The target is the endodeoxyribonuclease RusA from an unclassified Caudoviricetes phage.

Target sequence: MKVVIEIPDAHPLLSINRLMSEHWRTRQKSSKYWRKAGFESVKDLAPLEPPVTCDVYIYRPRAGRYDPGNYYPTAKAIIDGMVDAGILPDDSFEYLDGAHLHHGGIDRENPRLEIFFSLYERKK

Starting nanobody, numbered sequentially along the chain: DVQLVESGGGLVQPGGSLRLSCAASESISPFYLMAWYRQGPGEQRELVAVIFDSGTTKYADSVKGRFTISRDNAKNMVYLLMSNLRPEDTAVYYCNRDFGGPWGQGTQVTVSS

Backbone model:
Amino acid sequence: MKVVIEIPDAHPLLSINRLMSEHWRTRQKSSKYWRKAGFESVKDLAPLEPPVTCDVYIYRPRAGRYDPGNYYPTAKAIIDGMVDAGILPDDSFEYLDGAHLHHGGIDRENPRLEIFFSLYERKK
Amino acid sequence: DVQLVESGGGLVQPGGSLRLSCAASESISPFYLMAWYRQGPGEQRELVAVIFDSGTTKYADSVKGRFTISRDNAKNMVYLLMSNLRPEDTAVYYCNRDFGGPWGQGTQVTVSS
């Protein structure tokens, strides 16, 4: 399953660095936005069959060195919103492997997250 | 939901050390980022340290070089080793796997001469 979520100018990605430096109300507003975006992205979709792996690809408007994992707080908020919509029972390891963050590419006109859910084979 | 219980707080002199523990009710395995937060008297809750599933760590500037976050996935434990403690480190310390609530009771650290 593939889900696409746009990154608007008004709501930049929430990073670990921003969490450590920003006022808690700003962080809460950002987290709330991304949670709602996650909910809206899958609210009309059938539930997944767990367990699944979640991979997130980040498409940025400009080049530059960065660690994709630094945006884990955004991915977590989005997944929480998807769980709220019923795509999975919850985000525990029983149901979900991830999110795993990747550099997707550069796209000045359409910065976005591309989110993939695929079958996870759990080894005993 | 994962239940997290903080312990190991106490009263300590400036320059002293403490080790905080966070026990999880289920796996904190590689799909979760684990974190320590703190809230001082009359202050907002702030993120202090994070540890990624890869083992990579990040720290707030105010504690860098003095605090060490670690995790033991086999025991579902997260630790915060605090050294060279200062009065400004006085706070209730919280463990969290997500960047929001619900929060537990936390564990009080008091640094006083």
């Amino acid at each position: 399953m593939k889900v696409v979520i746009e990154i608007p100018d008004a709501h930049p990605l929430l990073s670990i660095n921003r969490l450590m430096s920003e006022h808690w109300r700003t962080r809460q507003k950002s987290s709330k936005y991304w949670r709602k975006a996650g909910f809206e992205s899958v609210k009309d979709l059938a539930p997944l069959e767990p367990p699944v792996t979640c991979d997130v690809y980040i498409y940025r408007p400009r080049a530059g060195r960065y660690d994709p994992g630094n945006y884990y707080p955004t991915a977590k908020a989005i997944i929480d919103g998807m769980v709220d919509a019923g795509i999975l029972p919850d985000d525990s390891f029983e149901y979900l492997d991830g999110a795993h963050l990747h550099h997707g590419g550069i796209d000045r006109e359409n910065p976005r997250l591309e989110i993939f859910f695929s079958l996870y084979e759990r080894k005993k | 939901d994962v239940q997290l219980v903080e312990s190991g707080g106490g009263l300590v002199q400036p320059g002293g050390s403490l080790r905080l523990s966070c026990a999880a009710s289920e796996s904190i395995s590689p799909f979760y980022l684990m974190a320590w937060y703190r809230q001082g008297p009359g202050e907002q809750r702030e993120l202090v340290a994070v540890i990624f599933d890869s083992g990579t760590t990040k720290y707030a500037d105010s504690v860098k070089g003095r605090f060490t976050i670690s995790r033991d996935n086999a025991k579902n434990m997260v630790y915060l080793l605090m050294s060279n403690l200062r009065p400004e480190d006085t706070a209730v310390y919280y463990c969290n796997r997500d960047f929001g609530g619900p929060w537990g009771q936390g564990t009080q650290v008091t640094v006083s001469s």

All structures and binding outcomes here are computed predictions, with no experimental measurements behind them.

Trial 1 is Y32H in the binder's CDR1, where the tyrosine only grazes target Y72 and F93. Against the target, the variant is predicted to perform on par with the starting design, so the mutation is not kept. H32 settles against target Y72, but trading one lightly engaged polar ring for another apparently changes little.

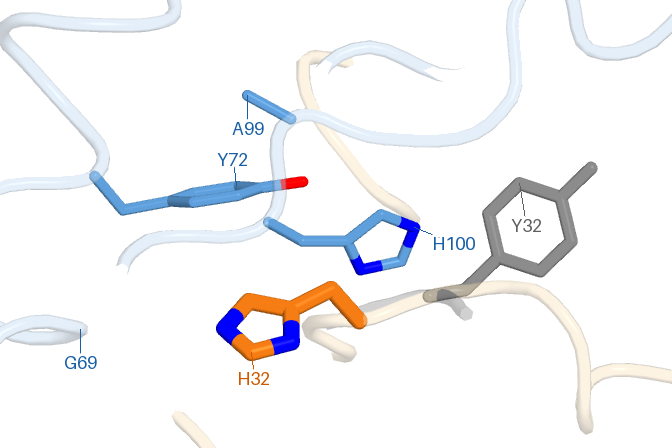
Y32H near target G69, Y72 and H100, with the old binder laid onto the new pose; the old side chain is gray, the new one orange and the target's residues blue. In every panel, a dashed line is a polar contact in that particular model; only those that persist from model to model count as bonds in the text.

Trial 2 combines I28T in CDR1 with F52L and K58Y in CDR2. I28 has no stable contact, F52 rests on target I16 and G69, and K58 lies against I16. Predicted affinity is greatly improved, and this becomes the best design so far, with all three mutations carried forward.

T28 still makes no lasting contact, L52 sits on G69, and Y58 spreads over target I16, N17, M20 and N70. Binder T56 gains a hydrogen bond to target D67 and binder Y32 reaches G69, while framework Q44 leaves target W24. A tyrosine ring plausibly suits this partly greasy, partly polar patch better than lysine does, though the trial cannot divide the credit among three mutations.

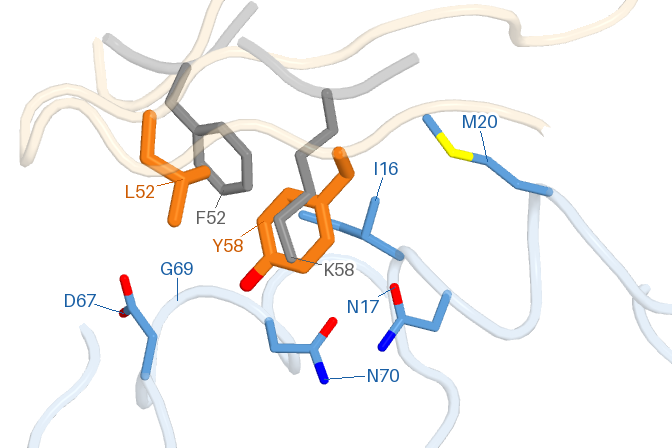
K58Y and F52L beside target I16, N17, M20, G69 and N70.

Trial 3 makes V50L, L52N and T56Y, all in CDR2. V50 touches target I16 and M20, L52 covers G69, and T56 donates its hydrogen bond to D67. Introducing these mutations is predicted to lower binding sharply relative to the best design so far. No reliable pose emerges, so there are no new contacts to read. Crowding at 50 or 56, or a polar amide replacing leucine at 52, could each be responsible.

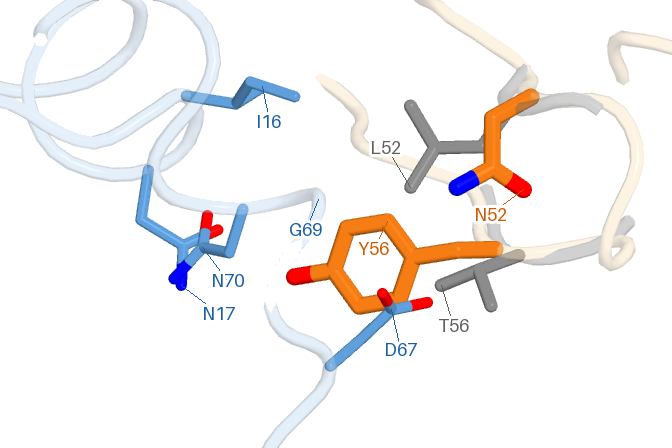
T56Y and L52N near target I16, D67 and G69, with the variant laid onto the earlier design's pose.

Trial 4 tries Y32F, Y58G and Y59S. Y32 now lies against target G69, Y72 and L101, Y58 covers its four-residue patch, and Y59 just brushes M20. With these mutations, the binder is expected to bind much less strongly than the best design so far.

F32 contacts target Y72, G98 and H100, S59 remains marginal, and G58 only skims I16 and M20. Binder D98 gains a hydrogen bond to target Y72, while binder F99 loses I16. Removing the whole side chain at 58 is the likeliest cause, although it is not tested alone here.

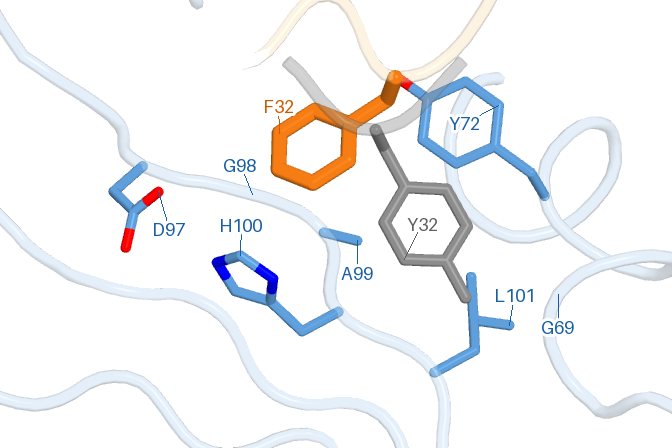
Y32F among target G69, Y72, G98, H100 and L101.

Trial 5 brings together V50G, S54L and Y58V. V50 and Y58 share target I16 and M20, and S54 sits at the fringe of D67. Computed affinity following these mutations turns out far lower, and the variant has no dependable pose. Shrinking two side chains that cover the same hydrophobic surface probably leaves it poorly filled, and leucine is an unpromising neighbor for an aspartate, but these effects cannot be separated.

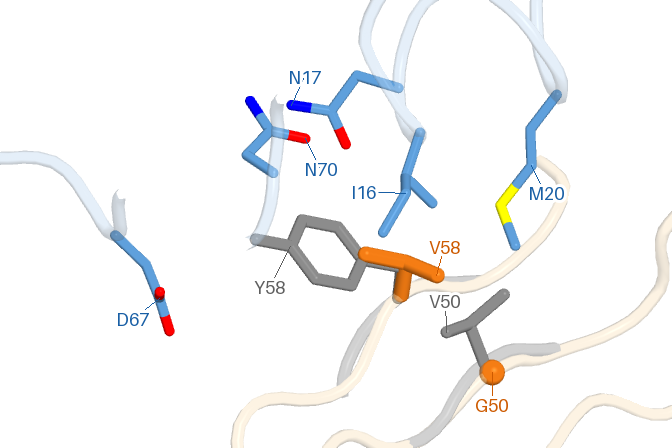
Y58V and V50G near target I16, N17 and M20, with the variant laid onto the earlier design's pose.

Trial 6 is S54K alone, replacing the serine that lightly touches target D67. The predicted effect on binding, judged against the best design so far, is a reduction. A lysine near an aspartate could form a salt bridge, but K54 holds no steady contact at all. Binder P30 also loses target F93, and binder F99 loses I16. A nearby opposite charge seems to be of little use unless the geometry lets the pair meet.

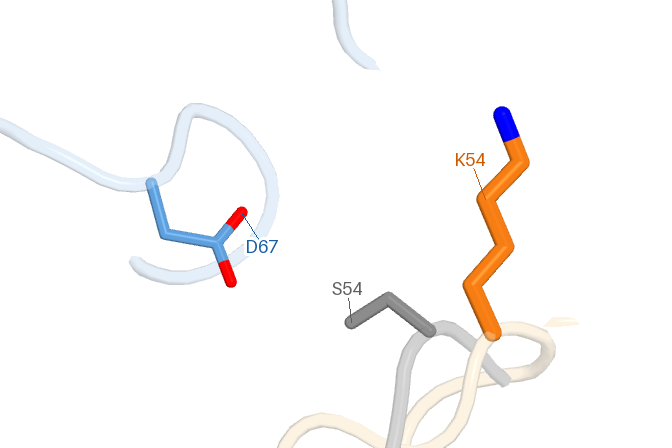
S54K and target D67.

Trial 7 is Y58L, at the CDR2 tyrosine spanning target I16, N17, M20 and N70. This variant is predicted to perform far worse than the best design so far, and it cannot be placed on the target with confidence. Leucine retains hydrophobicity but has neither a flat ring nor a polar tip, which suggests that grease alone is not enough for a patch containing two asparagines.

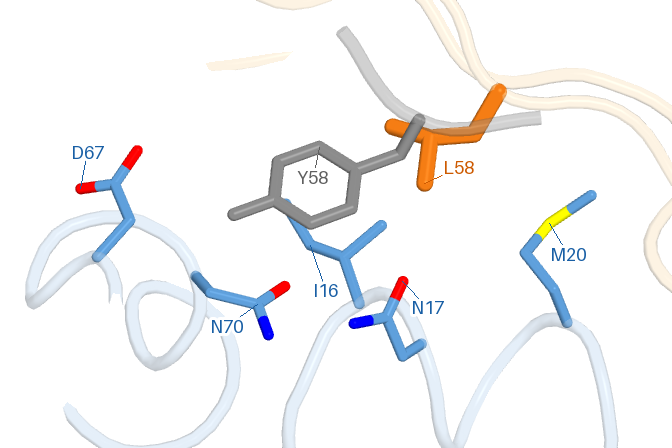
Y58L with target I16, N17, M20 and N70.

Trial 8 combines S29R, L33H and Y59F. In CDR1, S29 touches target F93 and L33 touches Y72, while Y59 in CDR2 hardly reaches M20. Predicted affinity is essentially unaltered, and the best design so far stays as it is.

Each replacement keeps its predecessor's partner. Binder Y32 moves from target G69 to G98, L52 picks up I16, and binder D98 meets target K76. These positions seem to tolerate some variety, although a gain at one could be hiding a loss at another.

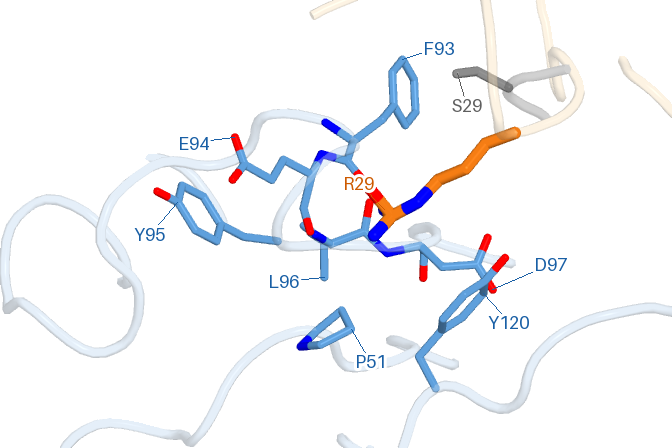
S29R near target F93, E94 and D97.

Trial 9 is F99Y in CDR3, where the phenylalanine nestles among target I16, L19, Y72 and P73. Introducing the extra hydroxyl is predicted to lower binding substantially. The pose shifts, Y99 retains only Y72, and binder P30 comes off target F93. The likely explanation is that this largely nonpolar site has neither room nor a good partner for a hydroxyl on the end of a rigid ring.

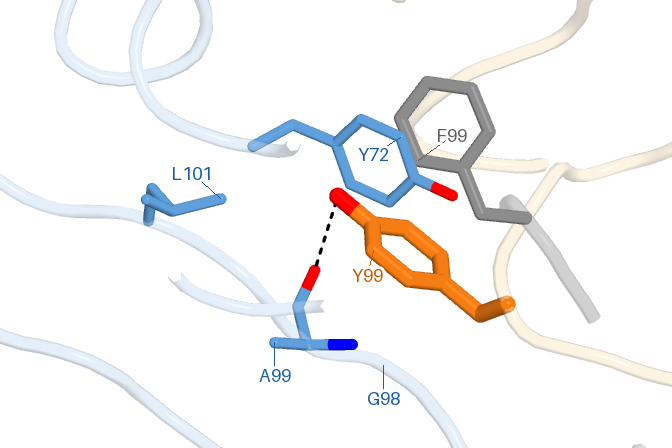
F99Y near target Y72, G98 and L101, with the old binder laid onto the new pose.

Trial 10 makes Y32F, S54P and F99Y. The old residues touch target G69, Y72 and L101 from position 32, the edge of D67 from 54, and the I16, L19, Y72 and P73 cluster from 99. Mutated this way, the binder is expected to bind much less strongly than the best design so far.

In a shifted pose, Y99 contacts target L19, P73 and K76, F32 grazes D91 and F93, and P54 has no stable partner. Binder D98 forms a salt bridge with target K76, but T56 loses its bond to D67. F99Y was damaging by itself and may account for the result, which the new salt bridge does not rescue.

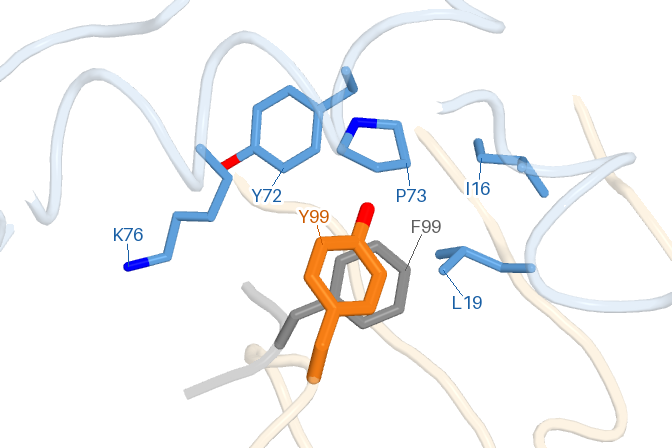
F99Y near target L19, P73 and K76, with the old binder laid onto the new pose.

Trial 11 is F99W, again replacing the ring that contacts target I16, L19, Y72 and P73. Modelled affinity turns out far lower than for the best design so far. W99 keeps L19, Y72 and P73 but not I16, and binder P30 again loses target F93. As with tyrosine, a larger rigid side chain probably fits poorly and disturbs the seating of the other loops.

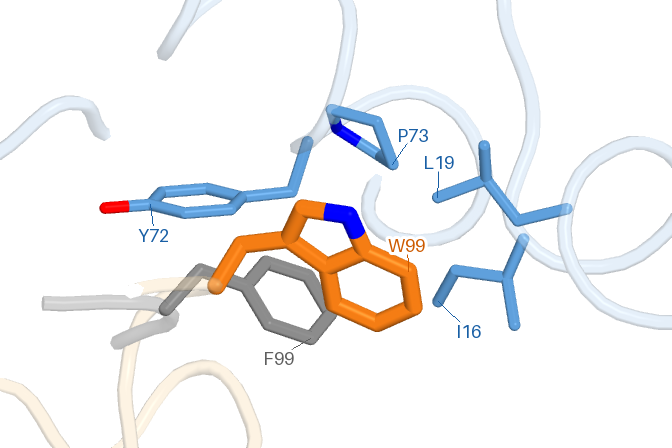
F99W among target I16, L19, Y72 and P73.

Trial 12 is Y58T, swapping out the tyrosine that lies across target I16, N17, M20 and N70. Its predicted effect on binding is a reduction. T58 holds the first three but misses N70, while binder F99 loses I16 and binder D98 gains target Y72. Threonine's mixed polar and nonpolar character may explain why it fares less badly than leucine, but it appears too short to stand in for the ring.

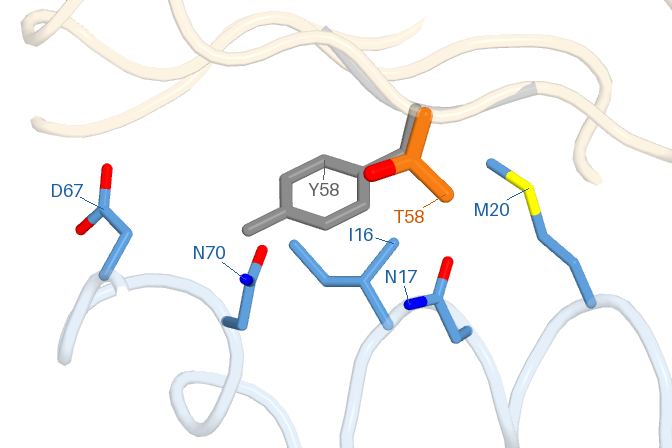
Y58T beside target I16, N17, M20 and N70.

Trial 13 is L52F, restoring the original residue where leucine rests on target G69. The variant is predicted to perform far worse than the best design so far, with no trustworthy pose. Phenylalanine did fit the starting design, so the problem seems to depend on context. With tyrosine at 58, there may be too little space for a second ring close to the target's backbone at G69.

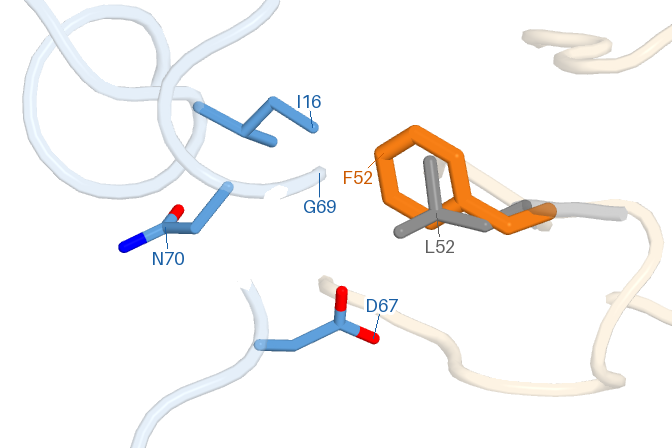
L52F near target I16, G69 and N70, with the variant laid onto the earlier design's pose.

Trial 14 is L33I, at the CDR1 leucine that leans on target Y72. Predicted affinity is compromised. I33 still touches Y72, and neighboring Y32 leaves target G69 for G98 and H100, adding a hydrogen bond to D97. The contacts do not explain the decline, though branching closer to the backbone might alter how the loop sits.

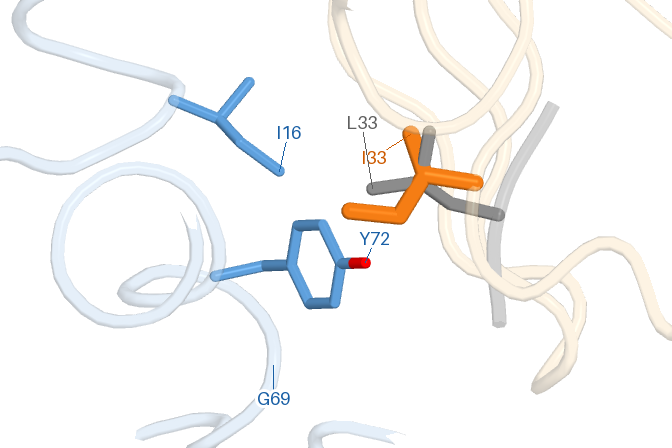
L33I near target I16, G69 and Y72.

Trial 15 is F99M, at the CDR3 phenylalanine surrounded by target I16, L19, Y72 and P73. Introducing methionine is predicted to raise binding, so this becomes the best design so far and M99 is carried forward.

M99 contacts L19, Y72 and P73 while giving up I16. Binder Y32 moves off target G69 onto G98, hydrogen bonding to that residue's backbone and to D97. A slim, flexible hydrophobic chain can plausibly adapt where tyrosine and tryptophan cannot. The new Y32 bonds may help too, although the one to D97 also appeared with L33I, so it is no guarantee of a gain.

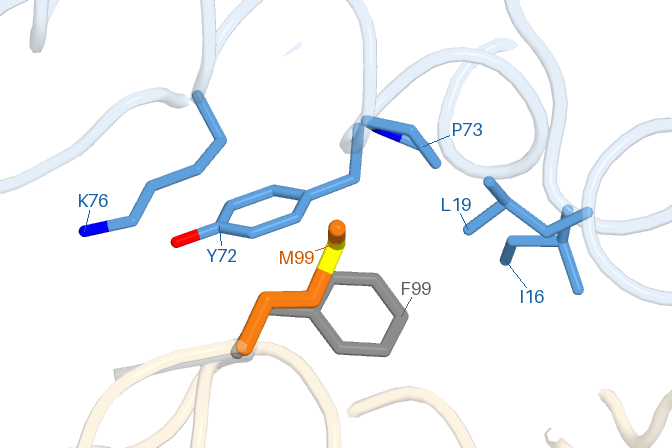
F99M among target L19, Y72, P73 and K76.

Trial 16 is T56S, at the CDR2 threonine that hydrogen bonds to target D67. With this mutation, the binder is expected to bind more strongly, and it takes over as the best design so far. S56 preserves the bond, and binder Y58 now makes a second one to D67. Dropping the methyl group probably lets both hydroxyls approach the same carboxylate.

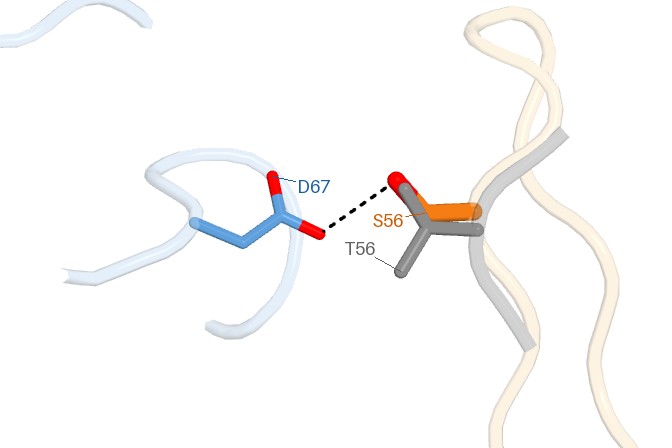
T56S and target D67.

Trial 17 is Y58H. The tyrosine now both covers target I16, N17, M20 and N70 and hydrogen bonds to D67. Computed affinity following the mutation turns out lower than for the best design so far. H58 keeps I16 and M20 and hydrogen bonds to N17, but reaches neither N70 nor D67, and binder S54 picks up a bond to D67 instead. The smaller ring seems to recover only part of tyrosine's coverage and reach.

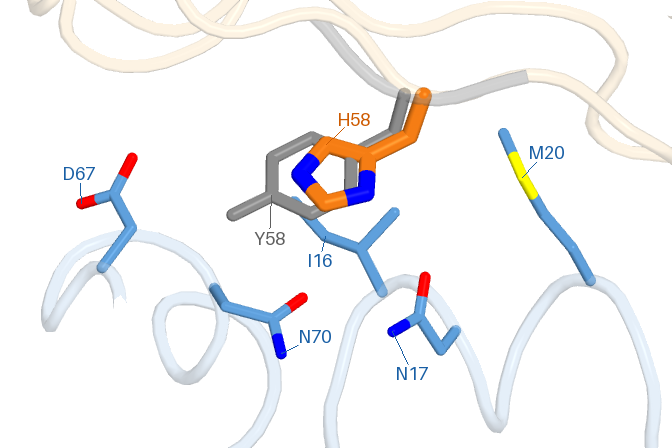
Y58H with target I16, N17, M20, D67 and N70.

Trial 18 combines S29R, Y32F and Y58H. S29 touches target F93, while Y32 lies on Y72, G98 and H100 and hydrogen bonds to D97 and the G98 backbone. Y58 holds its usual patch and D67. The predicted effect on binding, judged against the best design so far, is a reduction.

R29 stays on F93, and F32 keeps the packing but cannot make either hydrogen bond. H58 contacts I16 and M20 and bonds to N17 and N70. Binder S54 gains target D67 and binder D98 gains Y72, while P30 loses F93. Since Y58H alone gives a similar decline, no separate cost can be assigned to the other two mutations.

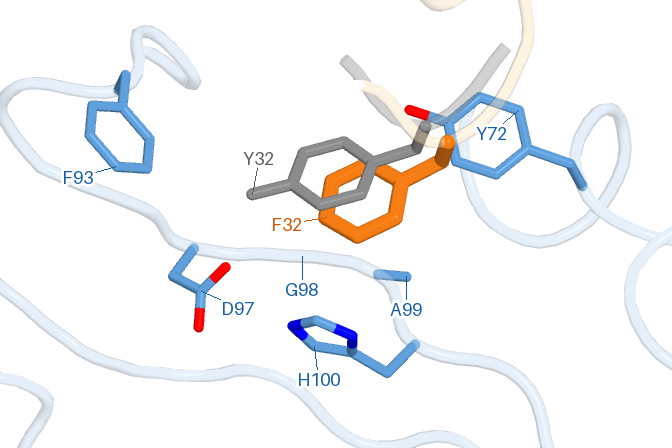
Y32F near target Y72, D97, G98 and H100.

The overall best is the design from trial 16, carrying I28T, F52L, T56S, K58Y and F99M. It has a confidently modelled interface and is predicted to bind far better than the starting nanobody.

Final sequence: DVQLVESGGGLVQPGGSLRLSCAASESTSPFYLMAWYRQGPGEQRELVAVILDSGSTYYADSVKGRFTISRDNAKNMVYLLMSNLRPEDTAVYYCNRDMGGPWGQGTQVTVSS

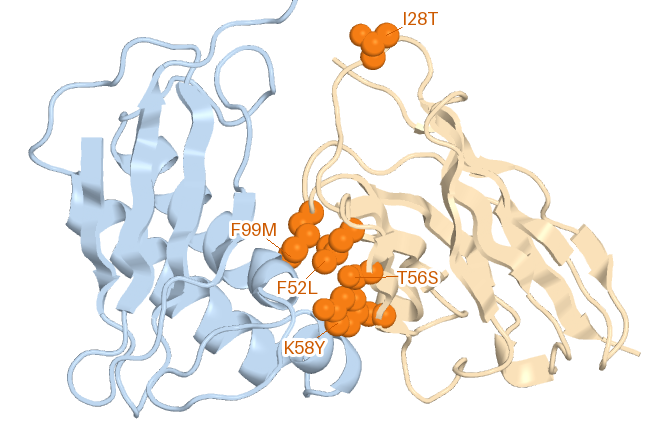
The whole final complex, with the target in pale blue, the binder in pale orange and the side chains that differ from the start as orange spheres.

For this target, the predictions favor close-fitting hydrophobic coverage of the helical surface at I16, L19, M20, G69, Y72 and P73, with hydrogen bonds to the adjoining loops. Binder position 58 does best as tyrosine, whose ring spans target I16, N17, M20 and N70 while its hydroxyl reaches D67. Position 56 favors a small serine that shares D67, position 52 favors leucine over target I16 and G69, and position 99 favors flexible methionine against L19, Y72, P73 and K76.

Around that core, binder L47 and V50 cover target M20 and its neighbors, L33 meets I16 and Y72, and S29 and P30 rest on F93. Binder Y32 bonds to target D97 and the G98 backbone, though the value of those bonds is never isolated.

The predictions argue against tyrosine or tryptophan at 99, phenylalanine at 52 alongside Y58, smaller or purely aliphatic residues at 58, isoleucine at 33 and lysine at 54. Here a side chain's fit appears to matter more than extra bulk or an added charge.